# Side-chain choices in a minibinder against a DUF2158 domain-containing protein

The target is a DUF2158 domain-containing protein from Pseudomonadota. The site is a patch of strands and connecting loops, with a long acidic tail nearby.

Target sequence: MNLKPGDVVILKSGGQAMTVAEARADDAVCVWMGEEGDLFRETLPLAVLEAIEVEDEDDDEDEDEDEDEDAESSKVA

The starting design is a helical minibinder of 88 residues: SMLVMRTITALMEFISALKAMAAAPTSDKAAETAENGLENVIANYKKATRAATSKRDKRMLKKLLRLLNMGITILVKLEDKREKLLNQ

Co-folded model of the target and the binder:
Amino acid sequence: MNLKPGDVVILKSGGQAMTVAEARADDAVCVWMGEEGDLFRETLPLAVLEAIEVEDEDDDEDEDEDEDEDAESSKVA
Amino acid sequence: SMLVMRTITALMEFISALKAMAAAPTSDKAAETAENGLENVIANYKKATRAATSKRDKRMLKKLLRLLNMGITILVKLEDKREKLLNQ
Repeated sequence: MNLKPGDVVILKSGGQAMTVAEARADDAVCVWMGEEGDLFRETLPLAVLEAIEVEDEDDDEDEDEDEDEDAESSKVA
Repeated sequence: SMLVMRTITALMEFISALKAMAAAPTSDKAAETAENGLENVIANYKKATRAATSKRDKRMLKKLLRLLNMGITILVKLEDKREKLLNQ
């Protein structure tokens, strides 16, 4: 697996997608933003990372979550 | 809410700065503007998250977080491209 800056990775165990800021021989510096706005940076072994291709569907509004579309709390406008 | 709207505005400005940096990867001004734009979105996002009480605001902030993470990915790519161009 050959990572480069800007690649998007996820832990093989699942979880949040992260951006590779720096790739090394055995690990990579990964960055992401948490729910409270903290910018996290962790150096993680390549063995626990899985690269994902974020191709053509990430640039629009494929970010809208289905949870707020279906049931519609419909309590507040 | 006002704070959520400020975060949206900051995010739009960050995206515009990323476009400018993409058009001129070696421009110091464009790179600085994009980096400052990220800091501004983060600051506004933190304020909005801390103040959010309605479910609607919290849902919007979750969407903004996803867009912000996408912007970080783009910025990292542009910074890498910039570094390679400046070091050739």

Binder helix 2 lies against the target stretch from M33 to D38, while helix 3 crosses target M33 and reaches T19, P5 and G6. All structures and outcomes here are computer predictions based on the modelled interface, not measurements. Each variant is made from the best design so far and compared with it.

## 1. I42->L

What happens when binder I42, on helix 2, becomes leucine? Predicted binding is weaker, and the starting design stays. I42 rests against target M33. Leucine is just as large and hydrophobic, so its different branching may be responsible, but the variant cannot be placed reliably on the target.

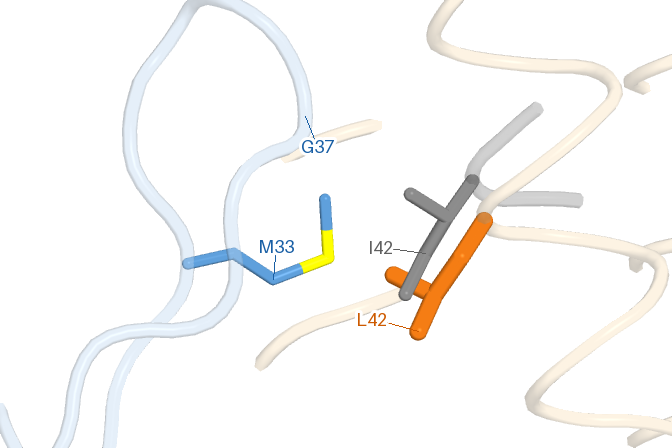
I42->L near target M33 and G37, with the old side chain gray, the new one orange and target residues blue. Throughout, dashed lines are the polar contacts of just the one model drawn; the description keeps to bonds found in a majority of the models.

## 2. Y45->S/R66->N

How does the binder fare with serine at 45 and asparagine at 66? The modelled interface deteriorates sharply, and the pair is dropped. Binder Y45 lies across target E35, E36 and G37 and hydrogen-bonds to the E35 backbone, whereas binder R66 has no steady partner. No dependable complex emerges. Losing the ring is the likelier cause, though the replacements are not separated.

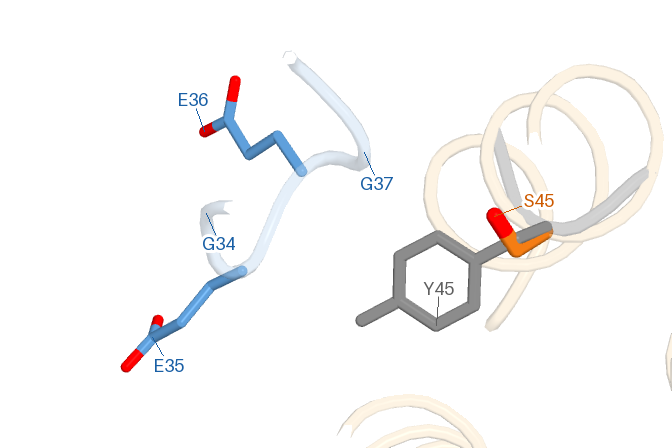
Y45->S, overlaid on the earlier pose, beside target G34 to G37.

## 3. K46->N/K62->R

What follows from exchanging two binder lysines for asparagine and arginine? Predicted binding is much weaker, so both lysines stay. Binder K46 touches target G37 and forms a salt bridge with D38, while binder K62 only grazes target E65. Neutral asparagine cannot preserve that charge pair, a plausible explanation, although the variant's placement is uncertain and either change could contribute.

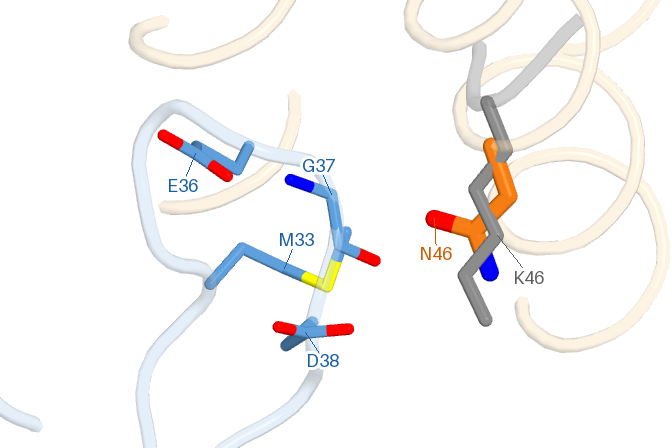
K46->N with target M33, E36, G37 and D38.

## 4. I72->Y

What does tyrosine do at binder position 72, on helix 3? It is predicted to be strongly deleterious and is not kept. I72 makes a hydrophobic contact with target M33. A rigid ring ending in a hydroxyl may suit this spot poorly, but without a trustworthy pose the cause remains open.

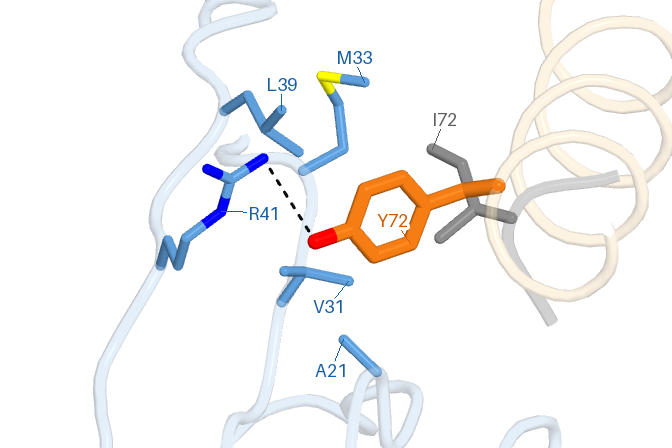
I72->Y among target A21, V31, M33, L39 and R41.

## 5. K46->V/R59->H

Suppose binder K46 becomes valine and R59 histidine: what results? The modelled interface deteriorates, and neither is retained. Binder R59 has no consistent contact here, while valine, like asparagine, removes the charge that pairs with target D38. That shared loss points toward position 46, though this variant also has two changes and no reliable placement.

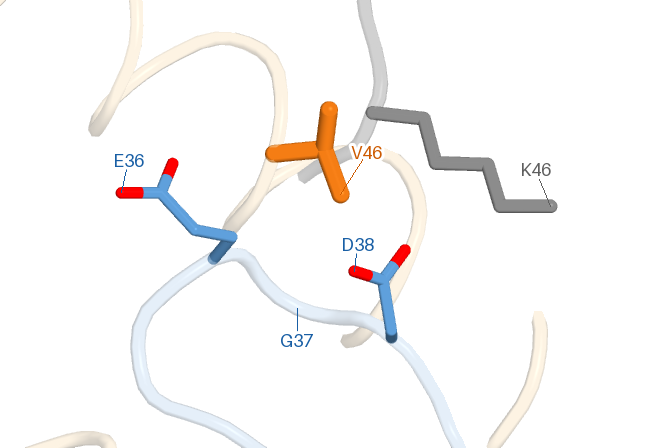
K46->V beside target E36, G37 and D38.

## 6. R56->I

What is the effect of isoleucine in place of binder R56, on helix 3? Predicted binding is about the same, and the starting design remains the best design so far. Neither side chain engages the target steadily, which probably explains the indifference.

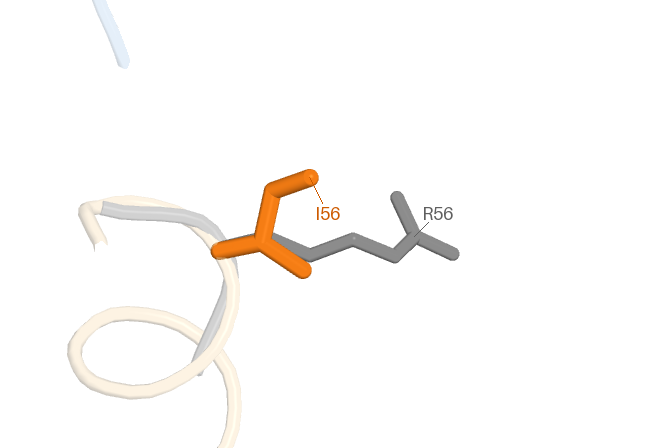
R56->I, with the old binder overlaid on the new pose and no target residue close enough to draw.

## 7. L68->R

How does arginine serve at binder position 68, on helix 3? Predicted binding is far weaker, so leucine stays. L68 leans on target M33. A long, charged side chain is probably hard to accommodate beside that nonpolar methionine, though there is no convincing pose to confirm it.

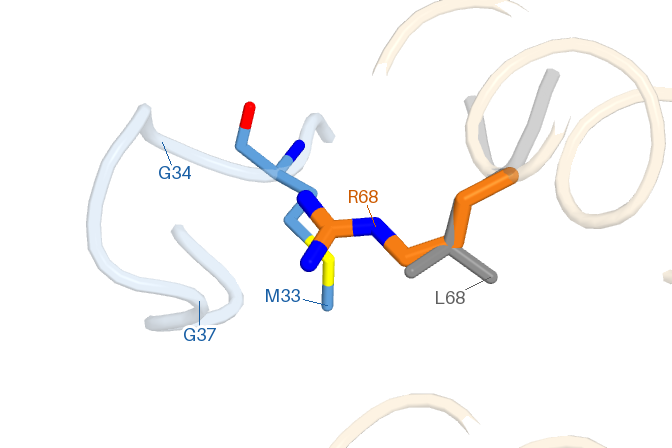
L68->R, overlaid on the earlier pose, near target M33, G34 and G37.

## 8. I42->S

What happens when binder I42 becomes serine? The modelled interface improves greatly, making this the best design so far. Where isoleucine touched target M33, serine hydrogen-bonds to the backbone of target G37 and meets L39. Binder L38 also gains contact with target L39, and binder I72 with target W32, although binder Y45 loses its hold on target E35.

A small polar side chain seems to let helix 2 settle differently while satisfying a backbone group. Neither isoleucine nor leucine can offer that side-chain hydrogen bond.

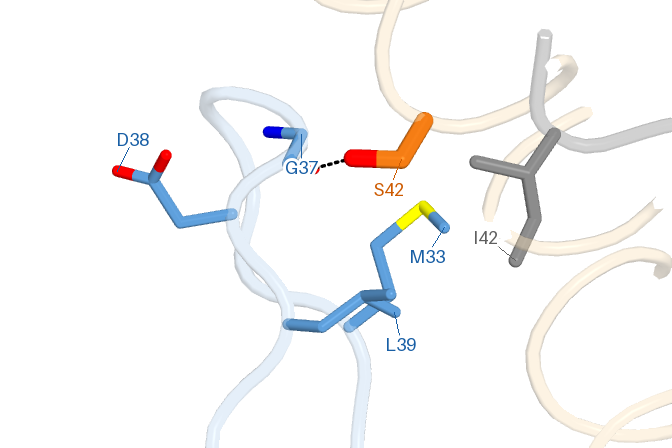
I42->S with target M33, G37, D38 and L39.

## 9. K46->Y

With S42 in place, what does tyrosine do at binder position 46? It is predicted to be highly deleterious, and lysine is retained. Tyrosine still reaches target G37, but the salt bridge with D38 disappears. Binder L38 and S42 also lose target L39, though binder N69 gains packing against target M33. This single replacement supports the inference that position 46 needs its positive charge.

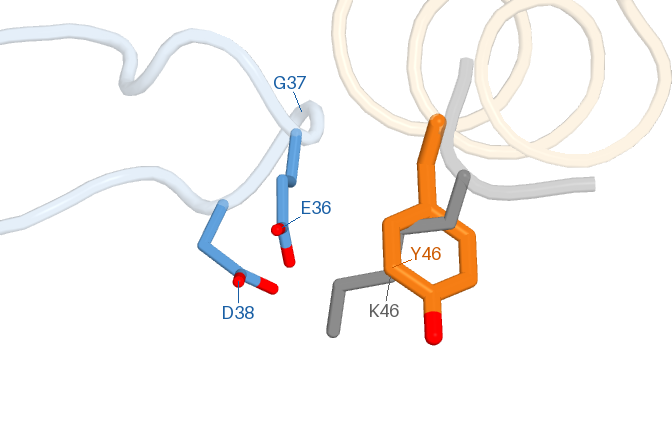
K46->Y beside target E36, G37 and D38.

## 10. E39->R/T49->K

What comes of putting arginine at 39 and lysine at 49 on binder helix 2? Predicted binding is stronger, and both are carried forward. Binder T49 only skims target E35 and E36, whereas K49 rests against E36. Binder E39 brushes target L39, and R39 has no lasting contact.

Elsewhere, binder Y45 regains its hydrogen bond to target E35 and binder N69 packs against target M33, while binder K46 loses some packing with target D38. Added positive charge plausibly suits this acidic loop, but neither replacement can take the credit alone.

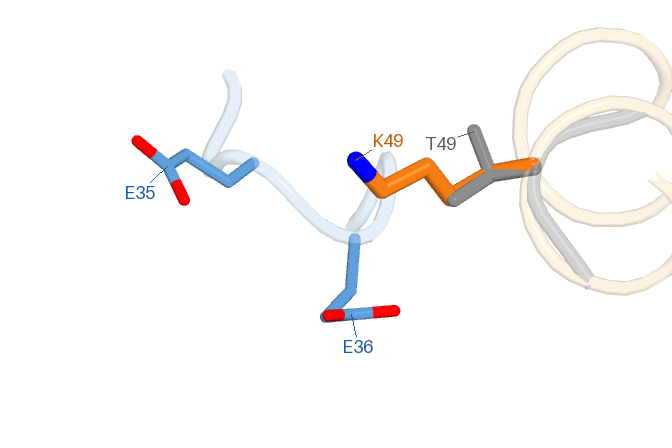
T49->K near target E35 and E36, with the old binder overlaid on the new pose.

## 11. I72->V

How does valine compare with isoleucine at binder position 72? Predicted binding weakens, so I72 stays. Isoleucine contacts target W32 and M33, whereas valine, one carbon smaller, only grazes target V31. It appears too short to fill the space.

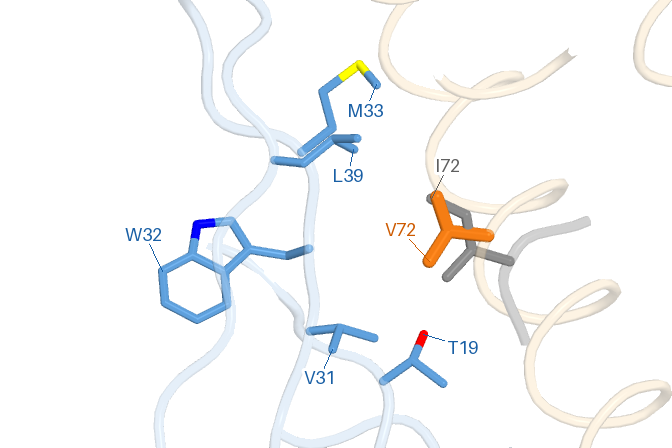
I72->V among target T19, V31, W32, M33 and L39.

## 12. L68->T

What does threonine do in place of binder L68? It is predicted to be beneficial and joins the best design so far. Threonine keeps the contact with target M33, and binder Y45 now reaches that methionine too. A compact side chain may leave room for M33 and the tyrosine to meet, which would also fit the poor result with long, charged arginine.

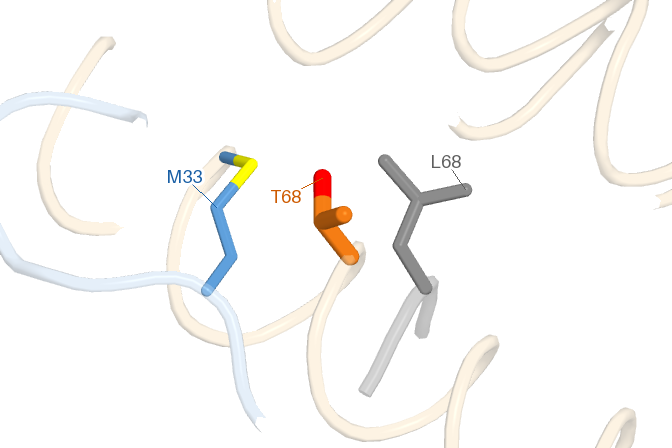
L68->T beside target M33.

## 13. I72->W

What if binder I72 becomes tryptophan? The replacement is predicted to be neutral and is not adopted. Tryptophan keeps target W32 and trades M33 for V31 and L39, while binder T73 and V76 gain target G6 and A21, respectively. The gains may offset the loss. Bulk alone therefore cannot explain the tyrosine result, and the contacts do not show why the two rings differ.

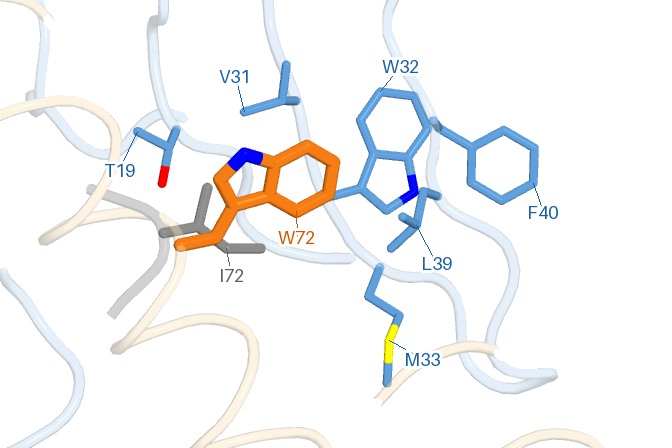
I72->W among target T19, V31, W32, M33, L39 and F40.

## 14. T53->F

How does phenylalanine fare in place of T53, in a binder loop? Predicted binding hardly changes, and threonine stays. Neither residue holds a steady contact with the target, so the added hydrophobic surface apparently goes unused.

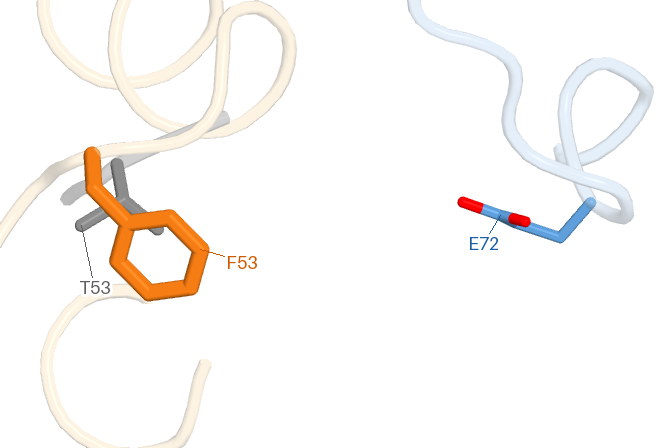
T53->F with target E72.

## 15. R59->K

What follows when binder R59, on helix 3, becomes lysine? The modelled interface is about as good as before, and arginine is kept. Contact shifts from target E63 to E65 and D66. Both side chains are positive, and the acidic tail seems to offer interchangeable partners.

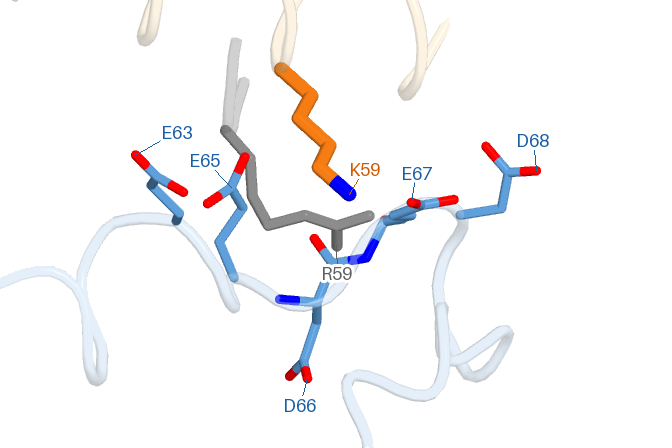
R59->K near target E63 and E65 to D68.

## 16. N69->L

What is the result of leucine at binder position 69, on helix 3? Predicted binding stays level, so N69 remains. Asparagine hydrogen-bonds to the backbone of target M33, whereas leucine lies against target A17 and M18.

Binder I72 shifts from target M33 to V31, and binder T73 and V76 gain target G6 and A21. Meanwhile, binder Y45 loses its hydrogen bond to target E35, and binder L65 loses target G34. New packing may compensate for the lost polar contacts.

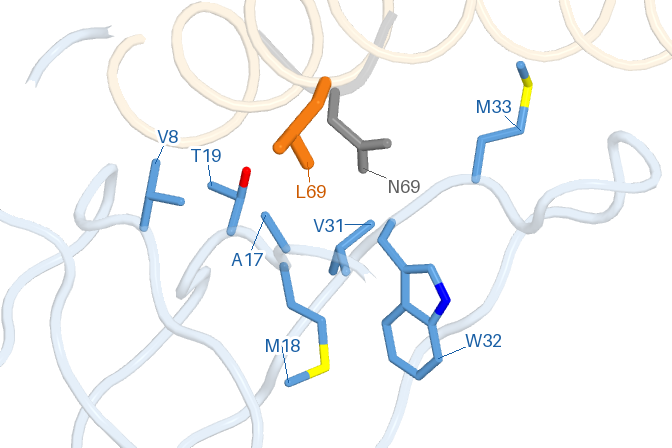
N69->L among target residues including A17, M18, V31 and M33.

## 17. R66->I

How does the design respond to isoleucine at binder position 66, on helix 3? The change is predicted to be neutral and is left aside. In the best design so far, R66 hydrogen-bonds to the backbone of target E57, while isoleucine finds no regular partner. That bond seems to contribute little, perhaps because the tail is flexible.

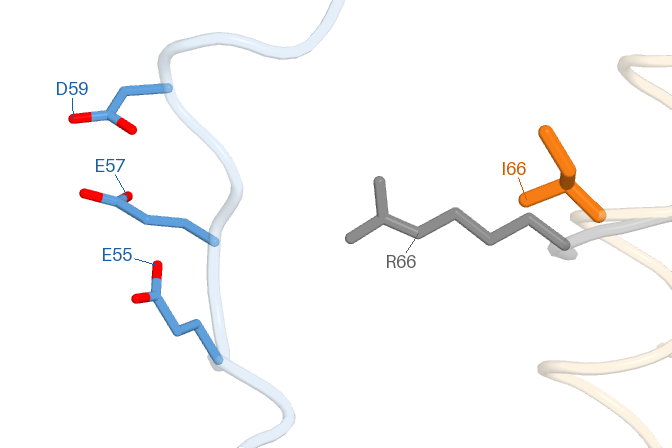
R66->I near target E55, E57 and D59.

## 18. R66->M

What does methionine do at binder position 66? Predicted binding is essentially unchanged, and arginine stays. Methionine gives up the bond to target E57 and merely brushes D58, again suggesting that this contact is dispensable.

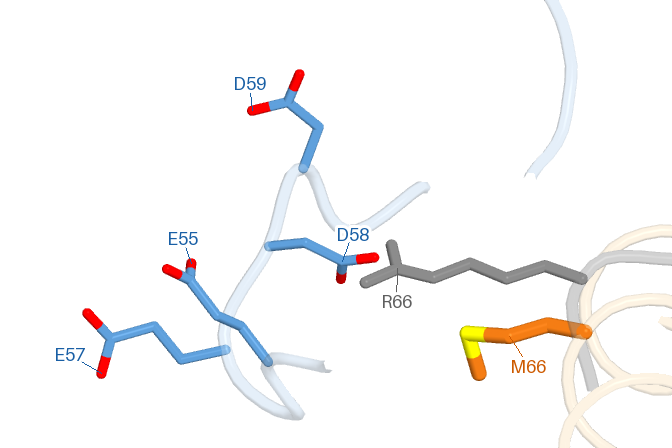
R66->M near target E55, E57, D58 and D59.

## What this target wants from a binder

The best design overall carries E39->R/I42->S/T49->K/L68->T. Its predicted binding is far stronger than that of the starting design, and its interface is modelled with confidence.

Final sequence: SMLVMRTITALMEFISALKAMAAAPTSDKAAETAENGLRNVSANYKKAKRAATSKRDKRMLKKLLRLTNMGITILVKLEDKREKLLNQ

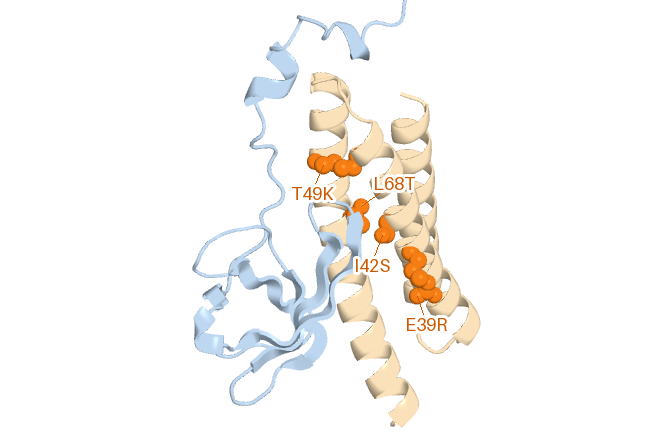
The whole final complex, with the target pale blue, the binder pale orange and side chains that differ from the start as orange spheres.

On binder helix 2, the predictions favor a small hydrogen-bonding residue at 42, where serine meets the backbone of target G37 and, with binder L38, touches target L39. They favor lysine at 46 for the salt bridge with target D38. Tyrosine at 45, covering target M33 and the acidic loop, and added positive charge at 39 and 49 also look useful, though that evidence comes from paired replacements.

On helix 3, they favor a close fit around target M33, with compact threonine at binder 68 and isoleucine at 72, where tryptophan does about as well. Binder position 69 accepts either a hydrogen-bonding asparagine or a hydrophobic leucine. Binder L65, T73, V76, K77 and D80 complete the main contact surface, but their preferences are untested.

The predictions argue against leucine or isoleucine at binder 42, removing the charge at 46, arginine at 68, and valine or tyrosine at 72. The single replacements at 53, 56, 59 and 66, which reach only the acidic tail or make no steady contact, have little predicted effect.